# Designing a nanobody against the Pescadillo BRCT domain

An exposed phenylalanine, flanked by prolines, marks this site on the BRCT domain of the Pescadillo homolog from Drosophila pseudoobscura pseudoobscura. The binder is a 118-residue nanobody. Every structure and outcome here comes from computer prediction, and none is measured.

Target sequence: RLRTLFKGLKFFINREVPREPLVILIRSFGGKVSWDASVFPGATFAENDETITHQIVDRPSLSTQYISRDYIQPQWLFDCVNQRQLLPTNDYFL

Starting nanobody: EVQLVESGGGLVQPGGSLTLSCAASGSISDKYFLAWYRQAPGKKRELVAGILGRSYPAYMDSVKGRFTISRDNAKNSVYLQMNSLRAEDTAVYYCAAYKTRNISRSYWGQGTLVTVSS

Structure prediction before any mutation:
């Protein structure tokens, strides 16, 4: 069912990525989502939370990268919703 | 580029209904995330509803079951049906479009005022 598409997934949105479209999409389909608390209010978990499964990125980063999550472009989320299934992430890396 | 023009705002009593329309000047394909935002006086703008291509629409919790977003690709238009309106729904409503391959690129209308008052 589409409403549970992202159930069990936790997303962290990088500051270069527009927050609002992704937040409403992720939450509407059962996912958890947060961002850097210093960028905008309402964050519920931090980047160092090792339970994060996906980090949404739109440009190369020089910061610490965690091995416990996939670093993927926003298009992965949109394609998953449009196809009503979780797609492999390997075509969505930077 | 895409230009967006909202219409349909006005004064309505609590419990009433109103339909907002957003006409696009360029083709809005399934490659756009289309959204309605609102901004009440003295408050931050918030995303109310969004729709992606032919996919299931998404809503903020406070409007679920009352608001319906839809699109008509043949008319190049996006709609927001607002039912069971409350005073807290009073705001300027904005239509927005995001190109999914470049989500940082967004297009915005000028806004249409909705006032819910006795």
């Amino acid at each position: 069912r589409l409403r549970t598409l992202f159930k069990g997934l936790k997303f962290f949105i990088n500051r270069e990525v527009p927050r609002e479209p992704l937040v409403i999409l992720i939450r509407s389909f059962g996912g958890k989502v947060s961002w850097d608390a210093s960028v905008f209010p309402g964050a519920t978990f931090a980047e160092n939370d090792e339970t994060i499964t996906h980090q949404i990125v739109d440009r190369p980063s020089l910061s610490t990268q965690y091995i416990s999550r996939d670093y993927i472009q926003p298009q992965w989320l949109f394609d998953c919703v449009n196809q009503r299934q979780l797609l492999p992430t390997n075509d969505y890396f930077l | 580029e895409v230009q967006l023009v909202e219409s349909g705002g006005g004064l309505v009593q609590p419990g009433g209904s109103l339909t907002l329309s957003c006409a696009a000047s360029g083709s809005i394909s399934d490659k756009y995330f289309l959204a309605w935002y609102r901004q009440a006086p003295g408050k931050k703008r918030e995303l109310v509803a969004g729709i992606l291509g032919r996919s299931y629409p998404a809503y903020m919790d406070s409007v679920k079951g009352r608001f319906t977003i839809s699109r008509d690709n043949a008319k190049n238009s996006v709609y927001l049906q607002m039912n069971s309106l409350r005073a807290e729904d009073t705001a300027v409503y904005y239509c927005a479009a995001y190109k999914t391959r470049n989500i940082s690129r967004s297009y915005w209308g000028q806004g249409t005022l909705v006032t819910v008052s006795s």

Numbering is sequential along each chain and follows no antibody scheme. All mutations are in the nanobody, and each design is made from and compared with the baseline, the best design so far.

## CDR3 and the far end of CDR2

The first design is T100F, replacing a CDR3 threonine that hydrogen-bonds to target Q75 and rests against target F78. This binder is predicted to be far looser than the baseline. The ring reaches target P18, P21, L22, P74 and F78, but binder I103 loses target P18 and P74, so the phenylalanine may be displacing its neighbor.

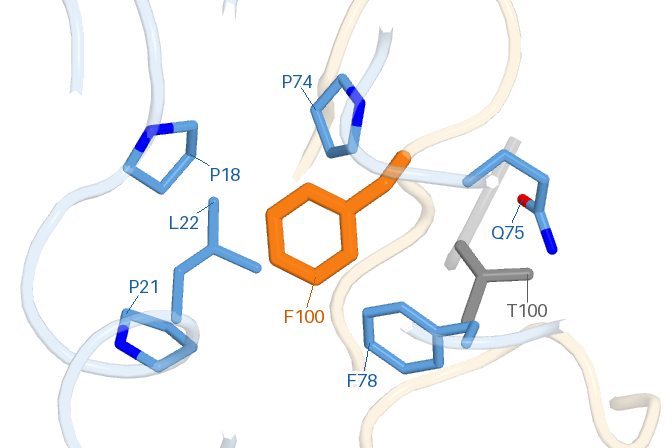
T100F, with the old side chain in gray, the new one in orange, and target P18, P21, L22, P74, Q75 and F78 in blue. Throughout, dashed lines are the polar contacts of just the one model drawn; some don't hold up in repeat predictions, and the text doesn't count them.

Y59L/I103W changes a CDR2 tyrosine that grazes target I24 and S28, and a CDR3 isoleucine seated on target P18, P74 and F78. Taken together, they appear to disfavor binding in the model. Tryptophan adds target P21 and L22 and a hydrogen bond to the P18 backbone, while binder F33 loses target F78 and binder Y37 loses target E20. Accommodating the large ring may disturb packing elsewhere.

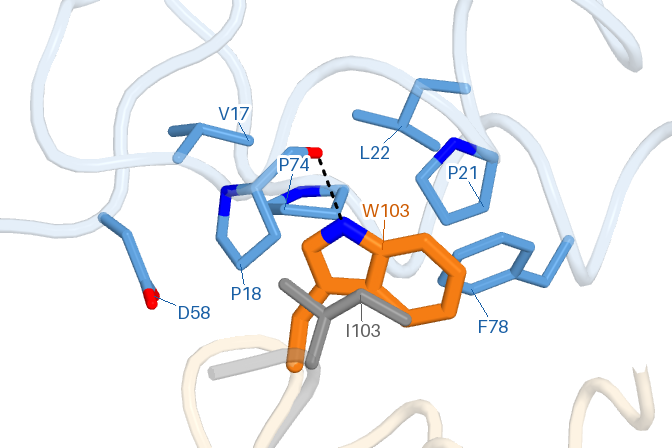
I103W among target P18, P21, L22, P74 and F78.

Next comes Y59L alone, removing the same peripheral tyrosine. With it, the predicted hold on the target is about unchanged. Leucine also just grazes target I24 and S28, which points to I103W as the likely problem in the pair. Binder Y37 again loses target E20, evidently at little cost.

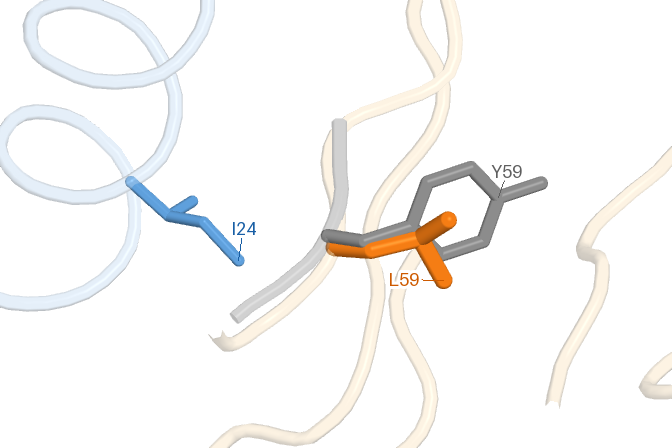
Y59L beside target I24.

## CDR2 and the target helices

L52V/A58V alters two CDR2 residues: L52 lies against target F78, V81 and N82, and A58 against target I24. Predicted binding is improved, and this design becomes the baseline. Binder V52 meets target L25 and V81, binder V58 spans target I24, S28 and F29, and the backbone of binder P57 hydrogen-bonds to target R3. The loop probably fits this largely nonpolar surface better, though the pair alone cannot show which valine matters.

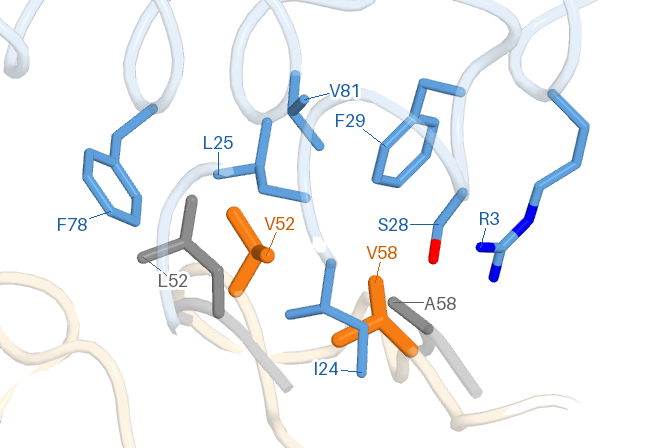
L52V/A58V with target I24, L25, S28, F29, F78 and V81.

## The loops around target F78

T100L replaces the CDR3 threonine, which in this baseline simply leans on target F78. Relative to the baseline, the modelled interaction is weaker. Leucine keeps that contact without adding any, and the bond from binder P57 to target R3 disappears. As with phenylalanine, the side chain may be too large here.

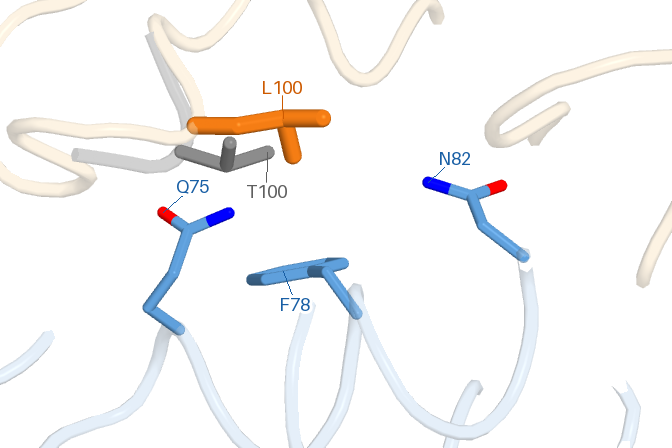
T100L near target Q75, F78 and N82.

F33W/T100S changes that threonine along with the CDR1 phenylalanine covering target P21 and F78. This sequence is predicted to bind far more loosely, and it yields no reliable bound structure. Tryptophan could crowd the interface, or serine could give up useful packing, but the two effects cannot be separated.

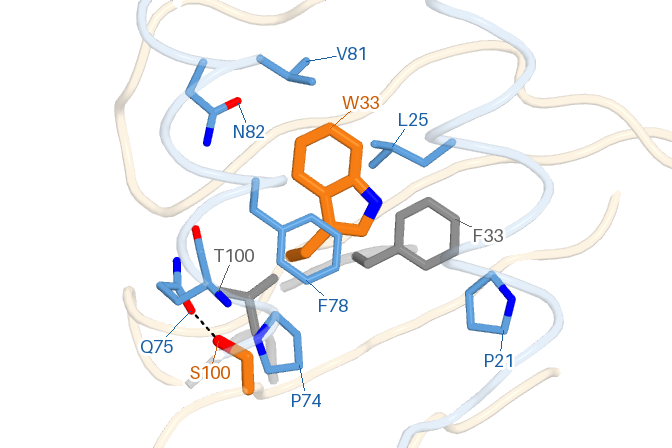
F33W/T100S with target P21, L25, Q75 and F78.

G53T/S104G replaces a CDR2 glycine that skims target N82 and a CDR3 serine that hydrogen-bonds to the backbone of target E16. The prediction is a much looser binder, with no dependable placement on the target. Threonine may restrict a turn that needs glycine, while the new glycine removes a hydroxyl and may slacken CDR3. Either could be responsible.

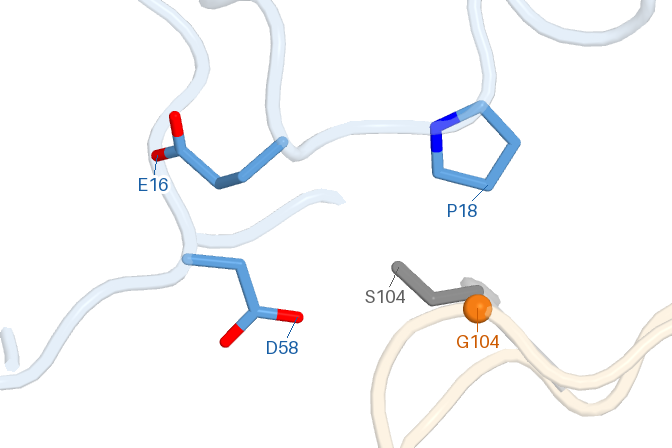
S104G near target E16, P18 and D58.

I103A trims the isoleucine that sits on target P18, P74 and F78. Taken on its own, it appears to strongly disfavor binding in the model. No trustworthy complex emerges, but a methyl group is presumably too short to bridge those rings.

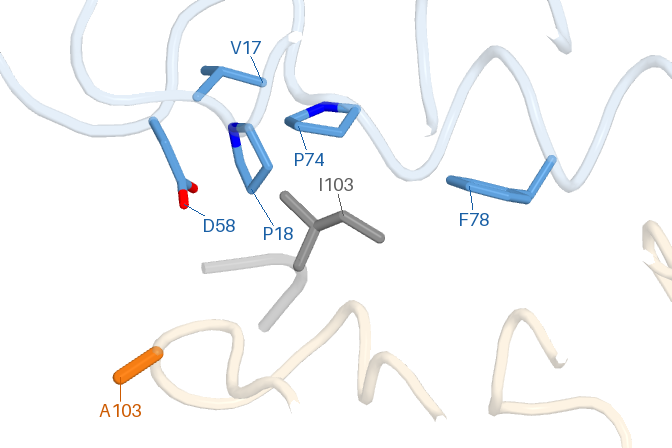
I103A laid onto the earlier design's pose, with target P18, P74 and F78.

## The patches at target F29 and P18

Y56I changes a CDR2 tyrosine that now contacts target L2, V81 and R84. With it, the computed hold on the target tightens, and the mutation joins the baseline. Isoleucine touches target L2, F29 and V81, so a compact aliphatic group seems to suit this hydrophobic patch. The gain comes even though binder P57 loses its bond to target R3 and binder R101 stops packing against target Q75.

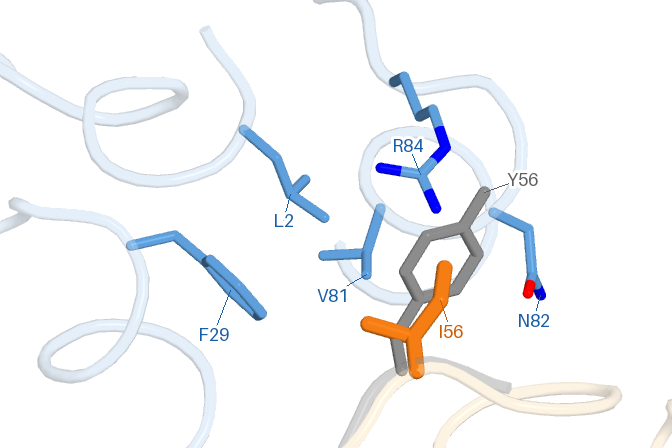
Y56I among target L2, F29, V81 and R84.

V52K/I103M replaces the valine on target V81 and the isoleucine on target P18, P74 and F78. Predicted binding is severely impaired, and the arrangement of the complex is uncertain. Lysine would bring a charge to a nonpolar surface, and flexible methionine may fit less snugly than isoleucine, but neither mutation is tested alone.

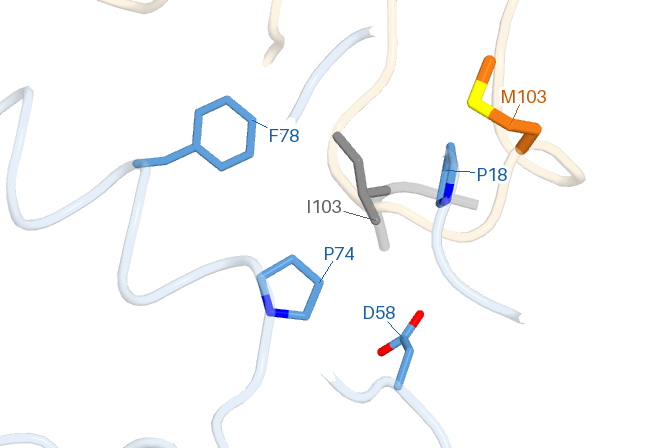
I103M laid onto the earlier design's pose, with target P18, P74 and F78.

V58A restores alanine where binder V58 touches target I24, S28 and F29. Relative to the baseline, the modelled interaction is neither clearly stronger nor weaker, and valine stays. Alanine reaches only target I24, so the extra contacts seem dispensable. That hints that L52V drove the earlier gain, although position 56 has changed since.

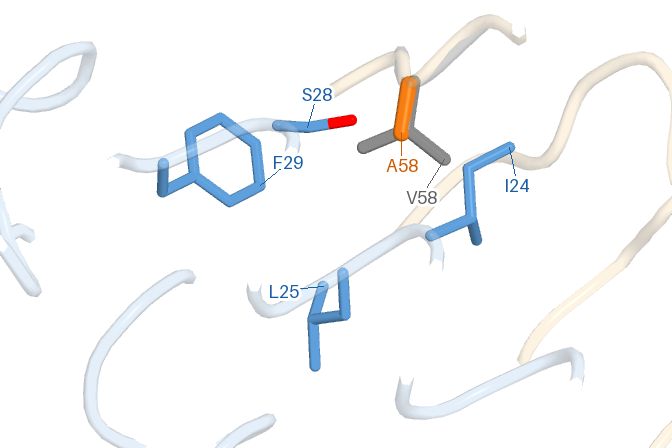
V58A facing target I24, S28 and F29.

I103D puts a carboxylate in place of the isoleucine against target P18, P74 and F78. This sequence is expected to bind more loosely. Aspartate leaves those rings and only brushes target D58, while binder S104 loses its bond to target E16. A charge probably suits the nonpolar patch poorly, though the contacts don't explain why alanine costs more.

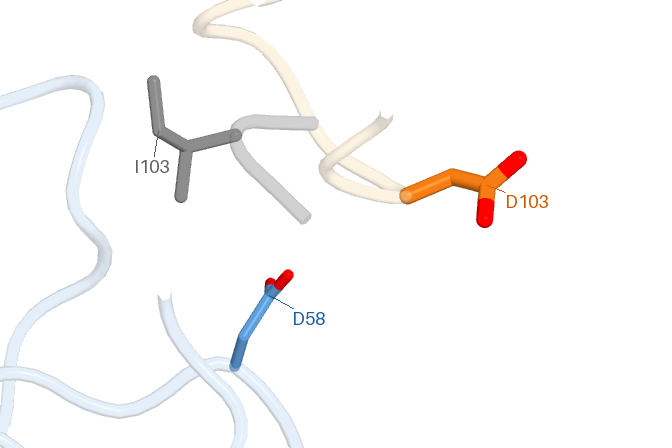
I103D near target D58, with the old binder laid onto the new pose.

P57A/V58A changes a CDR2 proline at the fringe of target F29, plus the valine on target I24, S28 and F29. The binder is predicted to be on par with the baseline, which is kept. Binder A57 remains marginal and A58 retains only target I24. New contacts from binder F33 and V52 to target L25, and from binder I56 to target R84, may reflect a small, harmless shift.

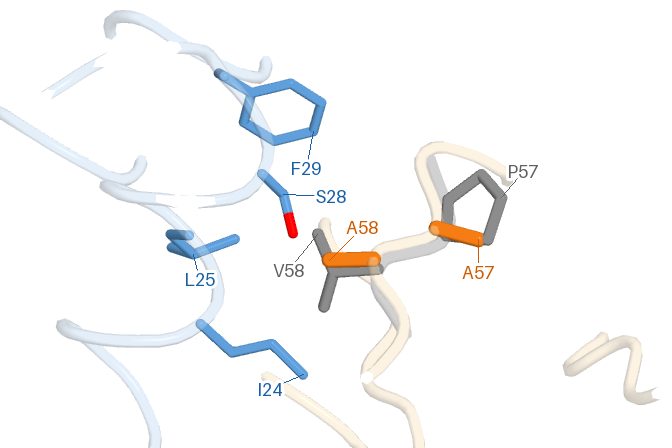
P57A/V58A with target I24, L25, S28 and F29.

V52I/I103V lengthens the residue on target V81 and shortens the one on target P18, P74 and F78. Together they appear binding-neutral in the model and are not carried forward. Binder I52 adds target L25 and F29, and binder V103 keeps the isoleucine's partners. Both positions seem to accept a similar beta-branched side chain, although opposing effects could be cancelling.

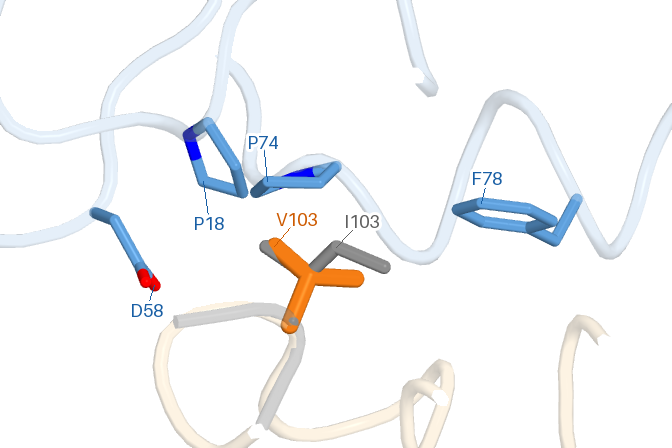
I103V against target P18, P74 and F78.

## The edges of CDR3

S106N changes a serine with no consistent target contact. With it, the predicted hold is essentially unchanged, and serine stays. Asparagine only skims target P18, so this position probably lies too far out to matter much.

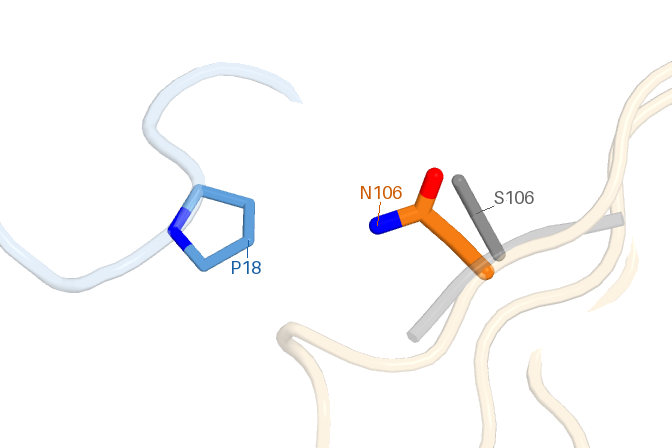
S106N near target P18.

R101G removes the side chain of an arginine whose backbone hydrogen-bonds to target Q75. Predicted binding is preserved, and the baseline stands. Glycine makes only slight contact with target Q75, and binder T100 also loses its bond to that residue, suggesting that these hydrogen bonds contribute little.

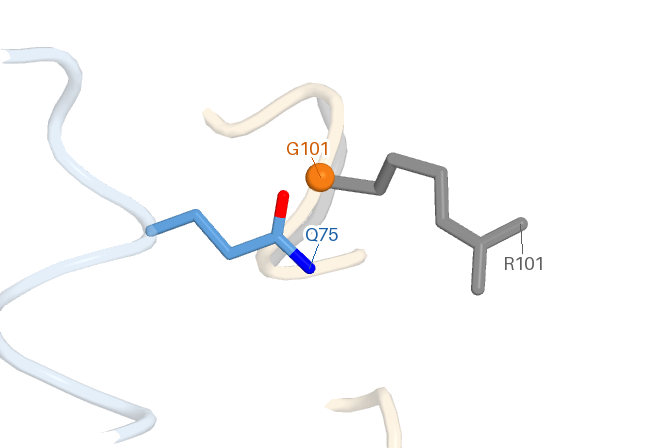
R101G beside target Q75.

## The whole interface

The best design overall is L52V/Y56I/A58V. Its interface is modelled with confidence, and its predicted binding is far better than that of the start.

Final nanobody: EVQLVESGGGLVQPGGSLTLSCAASGSISDKYFLAWYRQAPGKKRELVAGIVGRSIPVYMDSVKGRFTISRDNAKNSVYLQMNSLRAEDTAVYYCAAYKTRNISRSYWGQGTLVTVSS

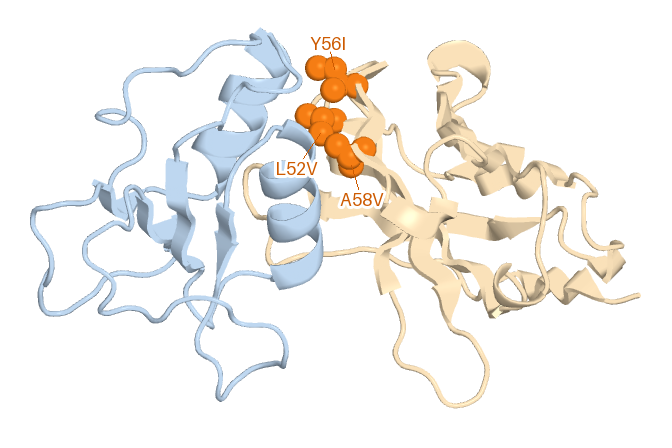
The final complex, with the target in pale blue, the binder in pale orange, and side chains that differ from the start as orange spheres.

The predictions favor compact hydrophobic side chains on two patches. In CDR2, that means isoleucine at 56 against target L2, F29 and V81, and valine or perhaps isoleucine at 52 against target V81. Position 58 takes alanine or valine. In CDR3, they favor isoleucine or perhaps valine at 103 on target P18, P74 and F78, with threonine at 100 beside target F78.

Binder F33 and Y98 cover target P21, and framework Y37 and L47 meet target E20, though none is tested alone. Binder F33, G53 and S104 are safest kept, since paired mutations involving them fare very poorly. Positions 57, 59, 101 and 106 tolerate the substitutions tried. The predictions argue against bulk at 100, against alanine, aspartate and probably tryptophan at 103, and, less certainly, against a charge at 52.